Engineer: The target is a 2'-5' RNA ligase superfamily protein from Flavobacterium: MEGHYSVAFYPSETVIAQVKGMKERLSDKVGWFHSKNSVGHITVCEFKASDAVIEKVKQQLTRLADGFEPVKVRLTNFGSYPNGAFFIAPDAISKSNLKPIMKRINDTLIIKNLHKSDDPHLSIARRLTPEHIETAYKMFTEIDTHFLCESMVLRKFNETIKQFEVTDTFPFQGNPQKEIQGTLF

The starting minibinder is: SLSGVPMTGGSYRQAFELLKAFYAEVRGRPMSVAEYARFMREMVKALRPHLDGDITQGQFIEAMLRVAKKFGFSDEEAEQLRQLLERLFRELSQ

Co-folded model of the target and the binder:
Amino acid sequence: MEGHYSVAFYPSETVIAQVKGMKERLSDKVGWFHSKNSVGHITVCEFKASDAVIEKVKQQLTRLADGFEPVKVRLTNFGSYPNGAFFIAPDAISKSNLKPIMKRINDTLIIKNLHKSDDPHLSIARRLTPEHIETAYKMFTEIDTHFLCESMVLRKFNETIKQFEVTDTFPFQGNPQKEIQGTLF
Amino acid sequence: SLSGVPMTGGSYRQAFELLKAFYAEVRGRPMSVAEYARFMREMVKALRPHLDGDITQGQFIEAMLRVAKKFGFSDEEAEQLRQLLERLFRELSQ
Repeated sequence: MEGHYSVAFYPSETVIAQVKGMKERLSDKVGWFHSKNSVGHITVCEFKASDAVIEKVKQQLTRLADGFEPVKVRLTNFGSYPNGAFFIAPDAISKSNLKPIMKRINDTLIIKNLHKSDDPHLSIARRLTPEHIETAYKMFTEIDTHFLCESMVLRKFNETIKQFEVTDTFPFQGNPQKEIQGTLF
Repeated sequence: SLSGVPMTGGSYRQAFELLKAFYAEVRGRPMSVAEYARFMREMVKALRPHLDGDITQGQFIEAMLRVAKKFGFSDEEAEQLRQLLERLFRELSQ
């Protein structure tokens, strides 16, 4: 009775469309790949949870989002990992602003065995072969785009369509956190 | 044990910085762009059988040592690299 969940940052509709175009151009060259049909996003974490646990997680995400400030994100580099991922990376300033938020989320959630991301990136493709990674680097040499990160989303994996779907959105409110109010009578 | 801990983007980046530093120390010169590209290609090949699940730190270390030996590292140098990687990953998990 456990669902598969993810917390992520979704970029603007403009950036989503740009990334969709890149995924389609890459697929035209190398064929289908994992995440070809997914909406572009920056993953914070993935985990499994029961219905009861996920309701507690939603409460945690609401509290966290209340205190977060919107963050400007500039995407300026392509990168890869040896697990076959090919992605767009934020610039150094954008990483320095995103990493504390991601760490705060990942340190706060009550999930054991949380699969954390610590290197913010916007995936284009996953599980590419070495040859397909080389093709991607030849196709995609420069990028300079941006968006305002002003929310985080909770997603649930839909086994029927084999894609994550957004179930909840948590807008960043920028409110100063008040740790203690009325602790004594 | 590190064998079940999943790799992260940060652990990948730090492992490859460590590899480049180790390569330079052992060979007395930096790894060239072409050498690094070939090493990365071999790493993607070596890790591909593990993509059905999360790549673990143990799987990553074993893959990197196999690739390092293809690049001419001795058994002793590969064991030194293993110890450095294990220490790095232990420190990152704290």

Analyst: All structures and binding effects here are model predictions, not experimental findings.

Engineer: Is the binder edit p.Tyr12Gln predicted to hurt binding?

Analyst: Yes, severely. Tyr12, in helix 1, rests against the target's Tyr81, Pro82 and Asn83, and with glutamine the binder has no reliable placement. That patch probably needs the ring's broad surface.

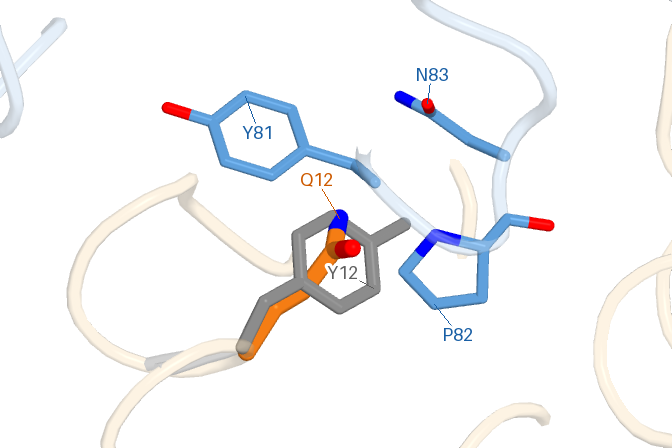
p.Tyr12Gln overlaid on the earlier pose by target Tyr81, Pro82 and Asn83, with the old side chain gray, the new orange and target residues blue. Throughout, dashed lines are the polar contacts of just the one model drawn; the text counts only contacts that most of the models share.

Engineer: Which is predicted to bind more tightly, p.Gly9Tyr/p.Asp52Ile or the current lead?

Analyst: The lead, by far. In helix 1, Tyr9 meets target Tyr81 and His121, where glycine made little contact. But loop residue 52 loses its salt bridge to target Arg127, which may outweigh that gain.

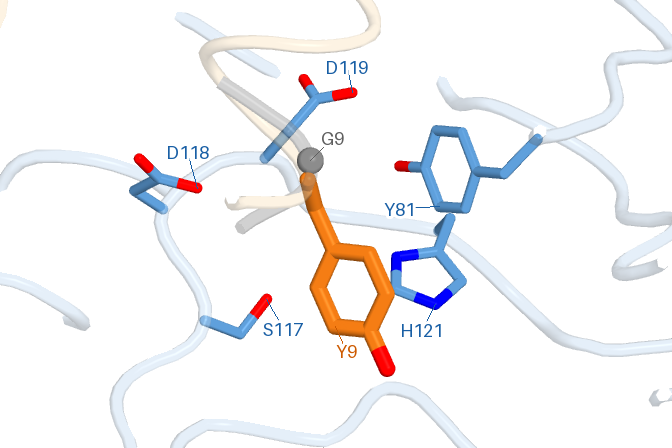
p.Gly9Tyr beside target Tyr81, Asp118 and His121.

Engineer: Characterise the predicted effect of p.Gly9Lys/p.Arg48Tyr.

Analyst: Strongly unfavourable, and the pose becomes uncertain. Arg48, in helix 2, hydrogen-bonds to the backbone of target Arg127 and Leu128, which tyrosine is ill-shaped to copy. Lysine also adds bulk at position 9, so either edit could be responsible.

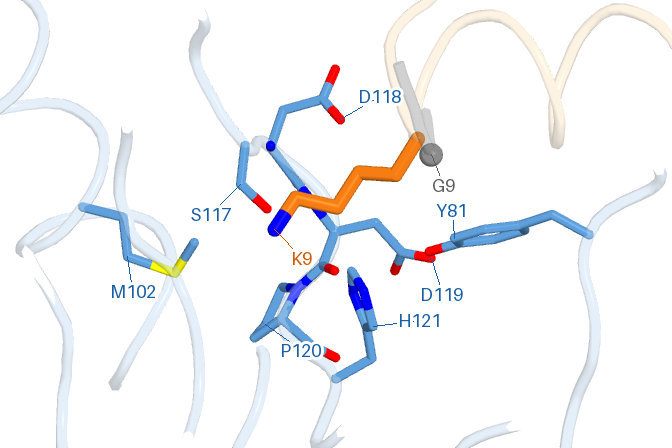
p.Gly9Lys overlaid on the earlier pose near target Tyr81, Asp118 and Asp119.

Engineer: Should I expect p.Phe16Leu/p.Leu47Tyr to weaken binding?

Analyst: Yes, a large loss is predicted. Phe16 in helix 1 and Leu47 in helix 2 both touch target Pro82. Shrinking one and enlarging the other may spoil that nonpolar fit, though no dependable pose emerges to show it.

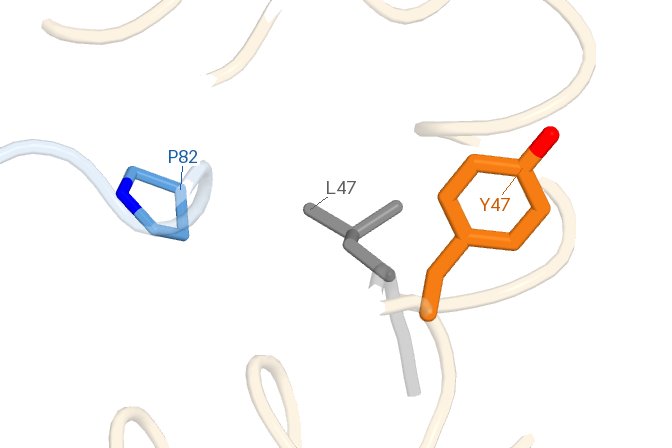
p.Leu47Tyr overlaid on the earlier pose at target Pro82.

Engineer: How does p.Lys45Asp/p.Arg48Tyr compare with the current lead?

Analyst: Its predicted binding is far weaker. In helix 2, Asp45 only grazes target Pro130, as lysine did. Tyr48 keeps contact with target Thr129 but loses arginine's backbone hydrogen bonds, and the binder's Asp52 parts from Arg127. Those polar losses are plausible causes.

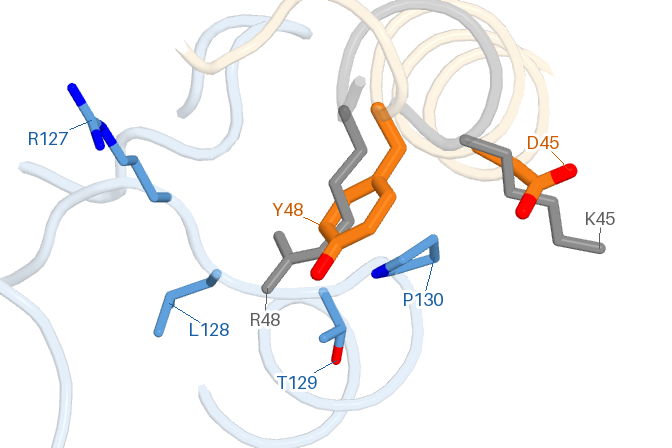
p.Lys45Asp/p.Arg48Tyr along target Arg127, Leu128, Thr129 and Pro130.

Engineer: What is the modelled effect of p.Tyr12His/p.Arg41Asn?

Analyst: Very unfavourable, with no trustworthy pose. Arg41, in helix 2, touches target Pro130 and pairs with Glu134, a salt bridge asparagine cannot make. Histidine also shrinks the ring at position 12, and the earlier glutamine result makes that a suspect.

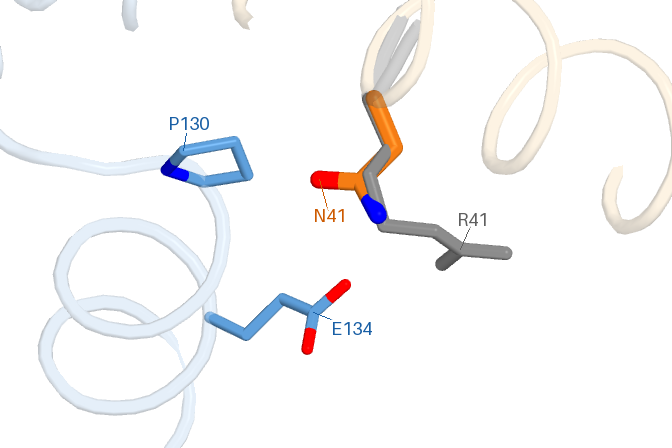
p.Arg41Asn overlaid on the earlier pose near target Pro130 and Glu134.

Engineer: Does p.Val33Arg/p.Lys45Arg cost any predicted binding?

Analyst: No, it helps, and this design becomes the current lead. Both positions lie in helix 2. Arg45 settles against target Pro130 and forms a salt bridge with Glu131, which lysine did not. Residue 33 has no stable target contact before or after, so Arg45 seems the likelier contributor, though it isn't isolated.

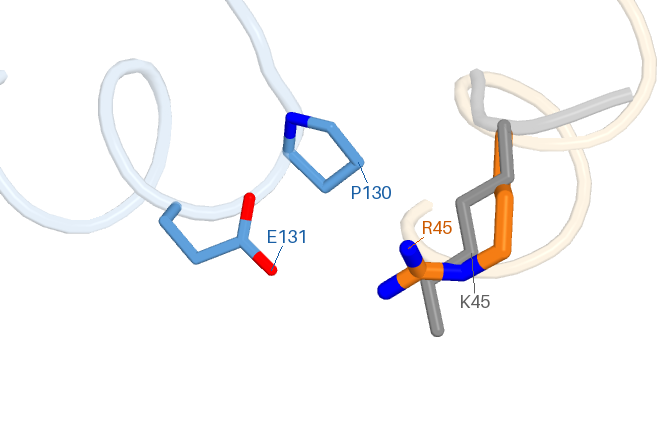
p.Lys45Arg beside target Pro130 and Glu131.

Engineer: Which does the model favour, p.Arg13Gly/p.Asp52Asn or the current lead?

Analyst: The lead, by a wide margin. The binder's Arg13 pairs with target Asp119, despite lying near the positive Lys95, and Asp52 pairs with Arg127. Both charges go, and glycine may loosen helix 1. The pose is too uncertain to say which matters.

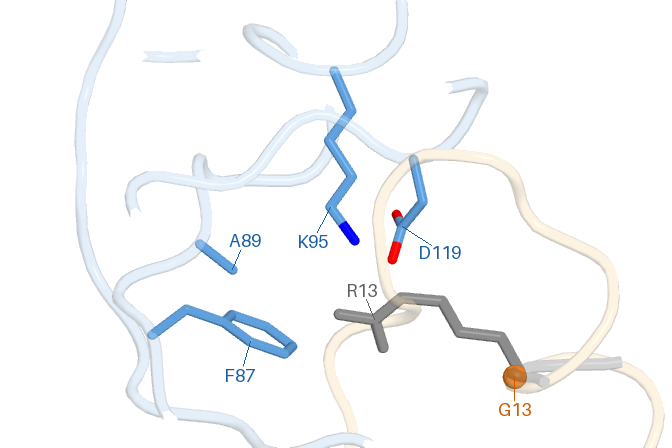
p.Arg13Gly overlaid on the earlier pose near target Lys95 and Asp119.

Engineer: Characterise p.Gly9Pro/p.Asp52Asn.

Analyst: Predicted binding suffers heavily, and the placement is unreliable. Proline could constrain the backbone where Gly9 skims target Tyr81, Asp118 and Asp119. Asparagine again removes the charge facing Arg127, a loss common to every Asp52 replacement so far.

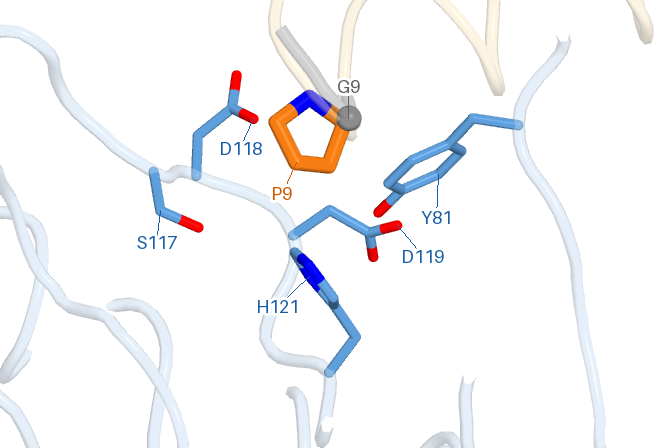
p.Gly9Pro overlaid on the earlier pose near target Tyr81, Asp118 and Asp119.

Engineer: Before I order p.Thr8Tyr, is it expected to hurt binding?

Analyst: Yes, predicted binding falls sharply. Thr8, in the loop before helix 1, hydrogen-bonds to target Asp118. Tyrosine holds its hydroxyl much farther out, probably too far for that bond, although the modelled pose is doubtful.

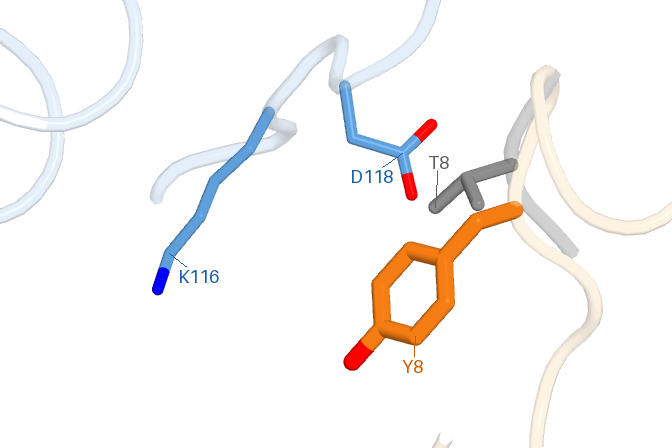
p.Thr8Tyr near target Lys116 and Asp118.

Engineer: Which should bind more tightly, p.Phe16Trp or the current lead?

Analyst: Neither; the predictions are about equal, so the lead stays. Tryptophan keeps the contact with target Pro82 and adds a hydrogen bond to Ser80's backbone. Other contacts shift, with the binder's Met40 leaving Pro82 and Tyr12 leaving Asn83, so gains and losses may cancel.

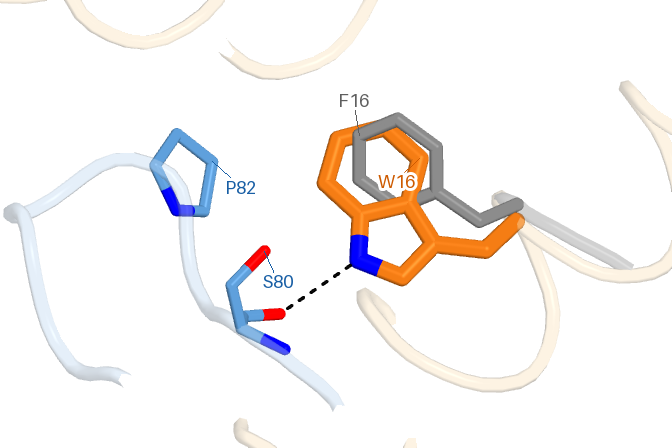
p.Phe16Trp by target Ser80 and Pro82, with the old binder overlaid on the new pose.

Engineer: What is predicted for p.Arg41His/p.Met43Phe?

Analyst: Much weaker binding, without a settled pose. Histidine is unlikely to keep Arg41's salt bridge to target Glu134. Met43, also in helix 2, only brushes target Pro82, and a rigid ring there might crowd the binder's core. Their effects can't be separated.

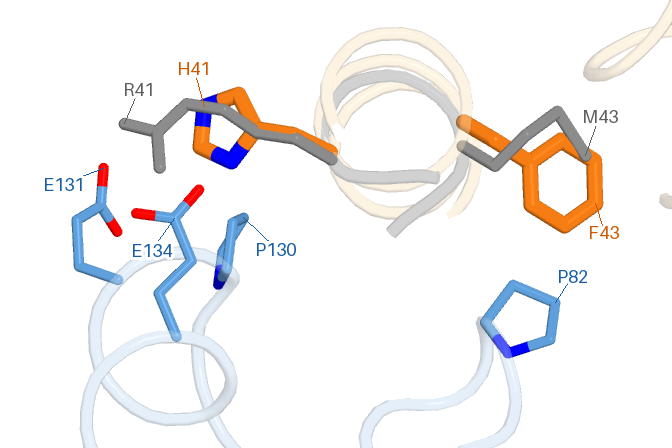
p.Arg41His/p.Met43Phe overlaid on the earlier pose near target Pro82, Pro130 and Glu134.

Engineer: Would p.Leu51Met harm binding in the model?

Analyst: No, predicted binding improves, making this the current lead. In helix 2, Met51 keeps leucine's contacts with target Asn83 and Arg127, including the backbone hydrogen bond. Elsewhere, the binder's Arg33 now lies against Tyr137 and hydrogen-bonds to the backbone of Tyr137 and Phe140, while Arg48 loses its bond to Arg127. Flexible methionine may let the helix reseat.

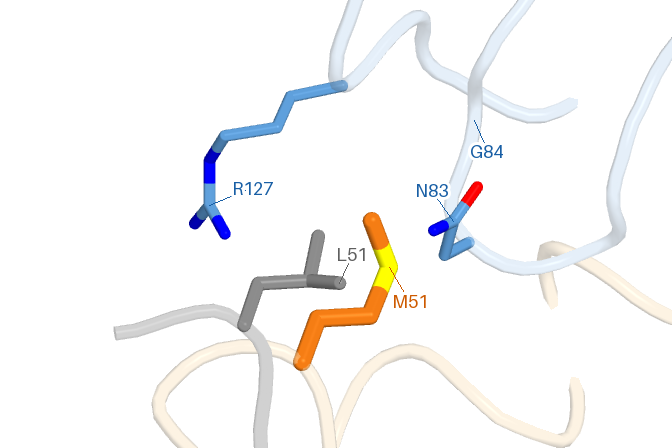
p.Leu51Met beside target Asn83, Gly84 and Arg127.

Engineer: Compare p.Gly10Ser/p.Ser93Asn with the current lead.

Analyst: The lead is predicted to bind far better. Ser10, in helix 1, keeps glycine's backbone hydrogen bond to target Asp118, and residue 93, in helix 4, has no lasting target contact either way. However, the binder's Arg33 releases Tyr137 and Phe140, so the added side chain may shift the whole binder.

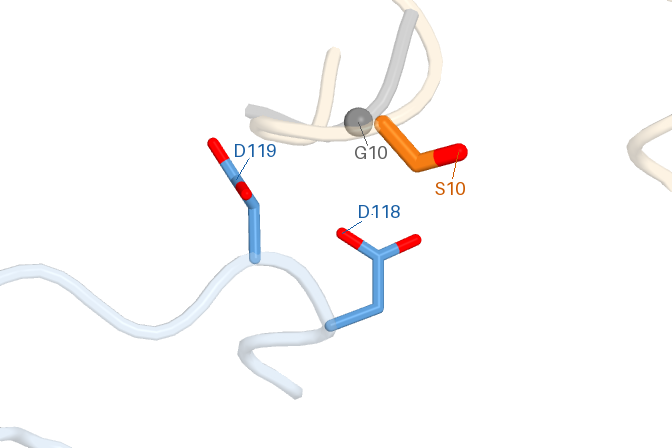
p.Gly10Ser beside target Asp118 and Asp119.

Engineer: And the computed effect of p.Gly10Ser/p.Arg48Gln?

Analyst: Strongly unfavourable. Ser10 still bonds to target Asp118, Gln48 only skims Thr129 where arginine rested against it, and the binder's Arg33 again lets go. Serine is common to both designs, suggesting position 10 prefers no side chain, though its local contacts don't show why.

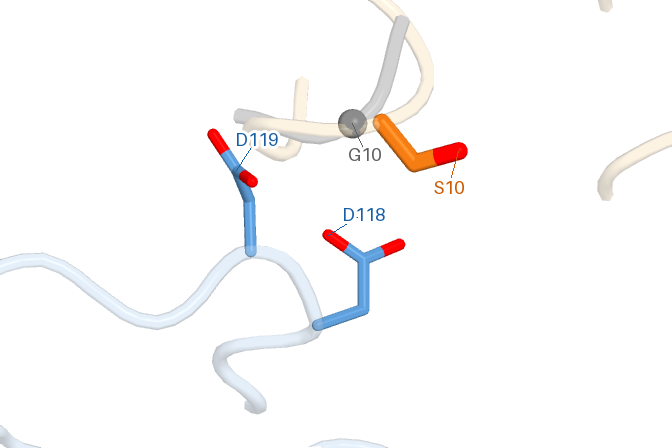
p.Gly10Ser, from the design also carrying p.Arg48Gln, near target Asp118 and Asp119.

Engineer: Is p.Arg13Thr/p.Arg41Ala expected to hurt binding?

Analyst: No, it is predicted to help, and becomes the current lead. Thr13 hydrogen-bonds to target Asp119 in place of the salt bridge, and removes a positive charge near Lys95 and Lys99. Ala41 gives up its salt bridge but still touches target Pro130 and Glu134. Less repulsion or a closer fit could explain the gain. Neither salt bridge looks essential, so the earlier losses involving these positions probably had other causes.

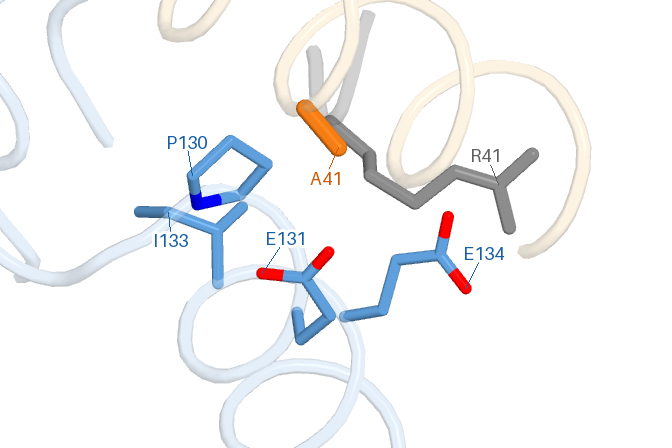
p.Arg41Ala against target Pro130, Ile133 and Glu134.

Engineer: Which has the stronger predicted binding, p.Leu47Arg/p.Arg48Gln or the current lead?

Analyst: The lead, by a long way; the variant has no convincing pose. Arg48 by now only grazes target Pro130, so I suspect position 47, where a charge replaces leucine against the nonpolar Pro82.

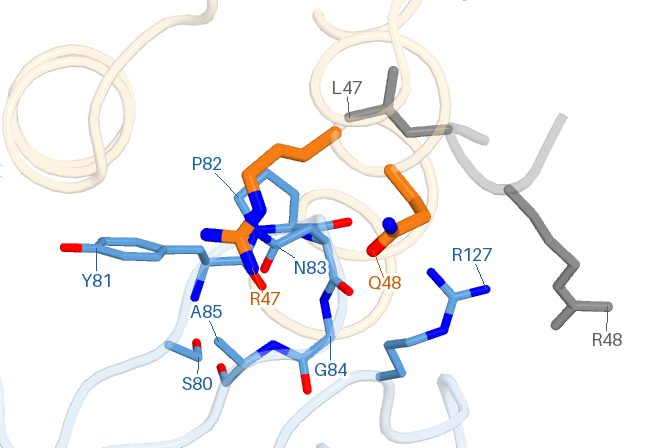
p.Leu47Arg/p.Arg48Gln overlaid on the earlier pose near target Pro82, Asn83 and Arg127.

Engineer: Characterise the predicted effect of p.Gly9Asp/p.Arg90Ala.

Analyst: Essentially neutral, so the lead stays. Asp9 gains contact with target Tyr81 but sits near the like-charged Asp118, perhaps an even trade. Residue 90, in helix 4, makes no persistent target contact before or after. Position 9 can apparently accept a side chain.

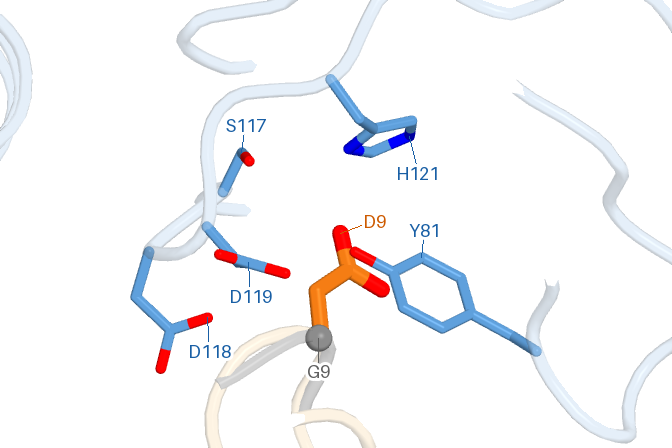
p.Gly9Asp beside target Tyr81, Asp118 and Asp119.

Engineer: Which design is best overall?

Analyst: The one carrying p.Arg13Thr/p.Val33Arg/p.Arg41Ala/p.Lys45Arg/p.Leu51Met. It is predicted to bind far better than the start, with a confidently modelled interface. Its sequence is: SLSGVPMTGGSYTQAFELLKAFYAEVRGRPMSRAEYARFMAEMVRALRPHMDGDITQGQFIEAMLRVAKKFGFSDEEAEQLRQLLERLFRELSQ

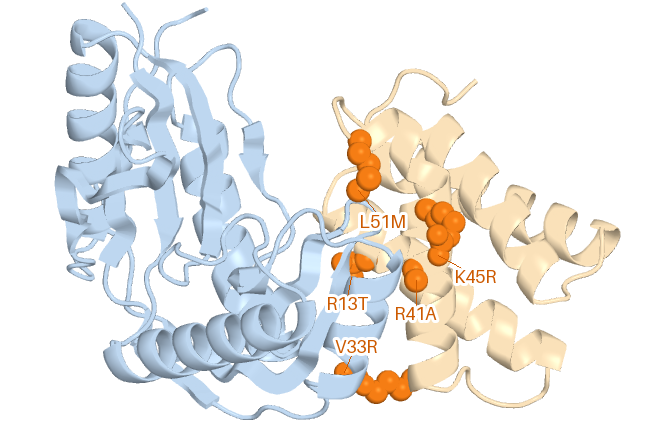
The final complex, with the target pale blue, the binder pale orange and side chains that differ from the start as orange spheres.

Engineer: What does this target want from a binder?

Analyst: The predictions favour a largely nonpolar surround for target Pro82, made from the binder's Tyr12, Phe16, Met40, Val44, Leu47 and Phe60, with Met51 against neighbouring Asn83. Position 12 appears to need its large ring, while position 16 accepts phenylalanine or tryptophan.

At one edge, they favour small residues facing target Asp118 and Asp119, with hydrogen bonds from the binder's Thr8, Thr13 and the backbone of Gly10. Along helix 2, they favour Arg33 reaching the backbone of target Tyr137 and Phe140, compact Ala41 against Pro130, and Arg45 pairing with Glu131. In the following loop, Asp52 supplies the negative charge for target Arg127.

They argue against glutamine at binder position 12 and tyrosine at 8. Less certainly, because those edits came in pairs, they argue against serine at 10, bulky polar or charged residues at 47, replacing Arg48 and neutralising Asp52. An extra contact alone is no assurance of better predicted binding, and a salt bridge can be worth giving up.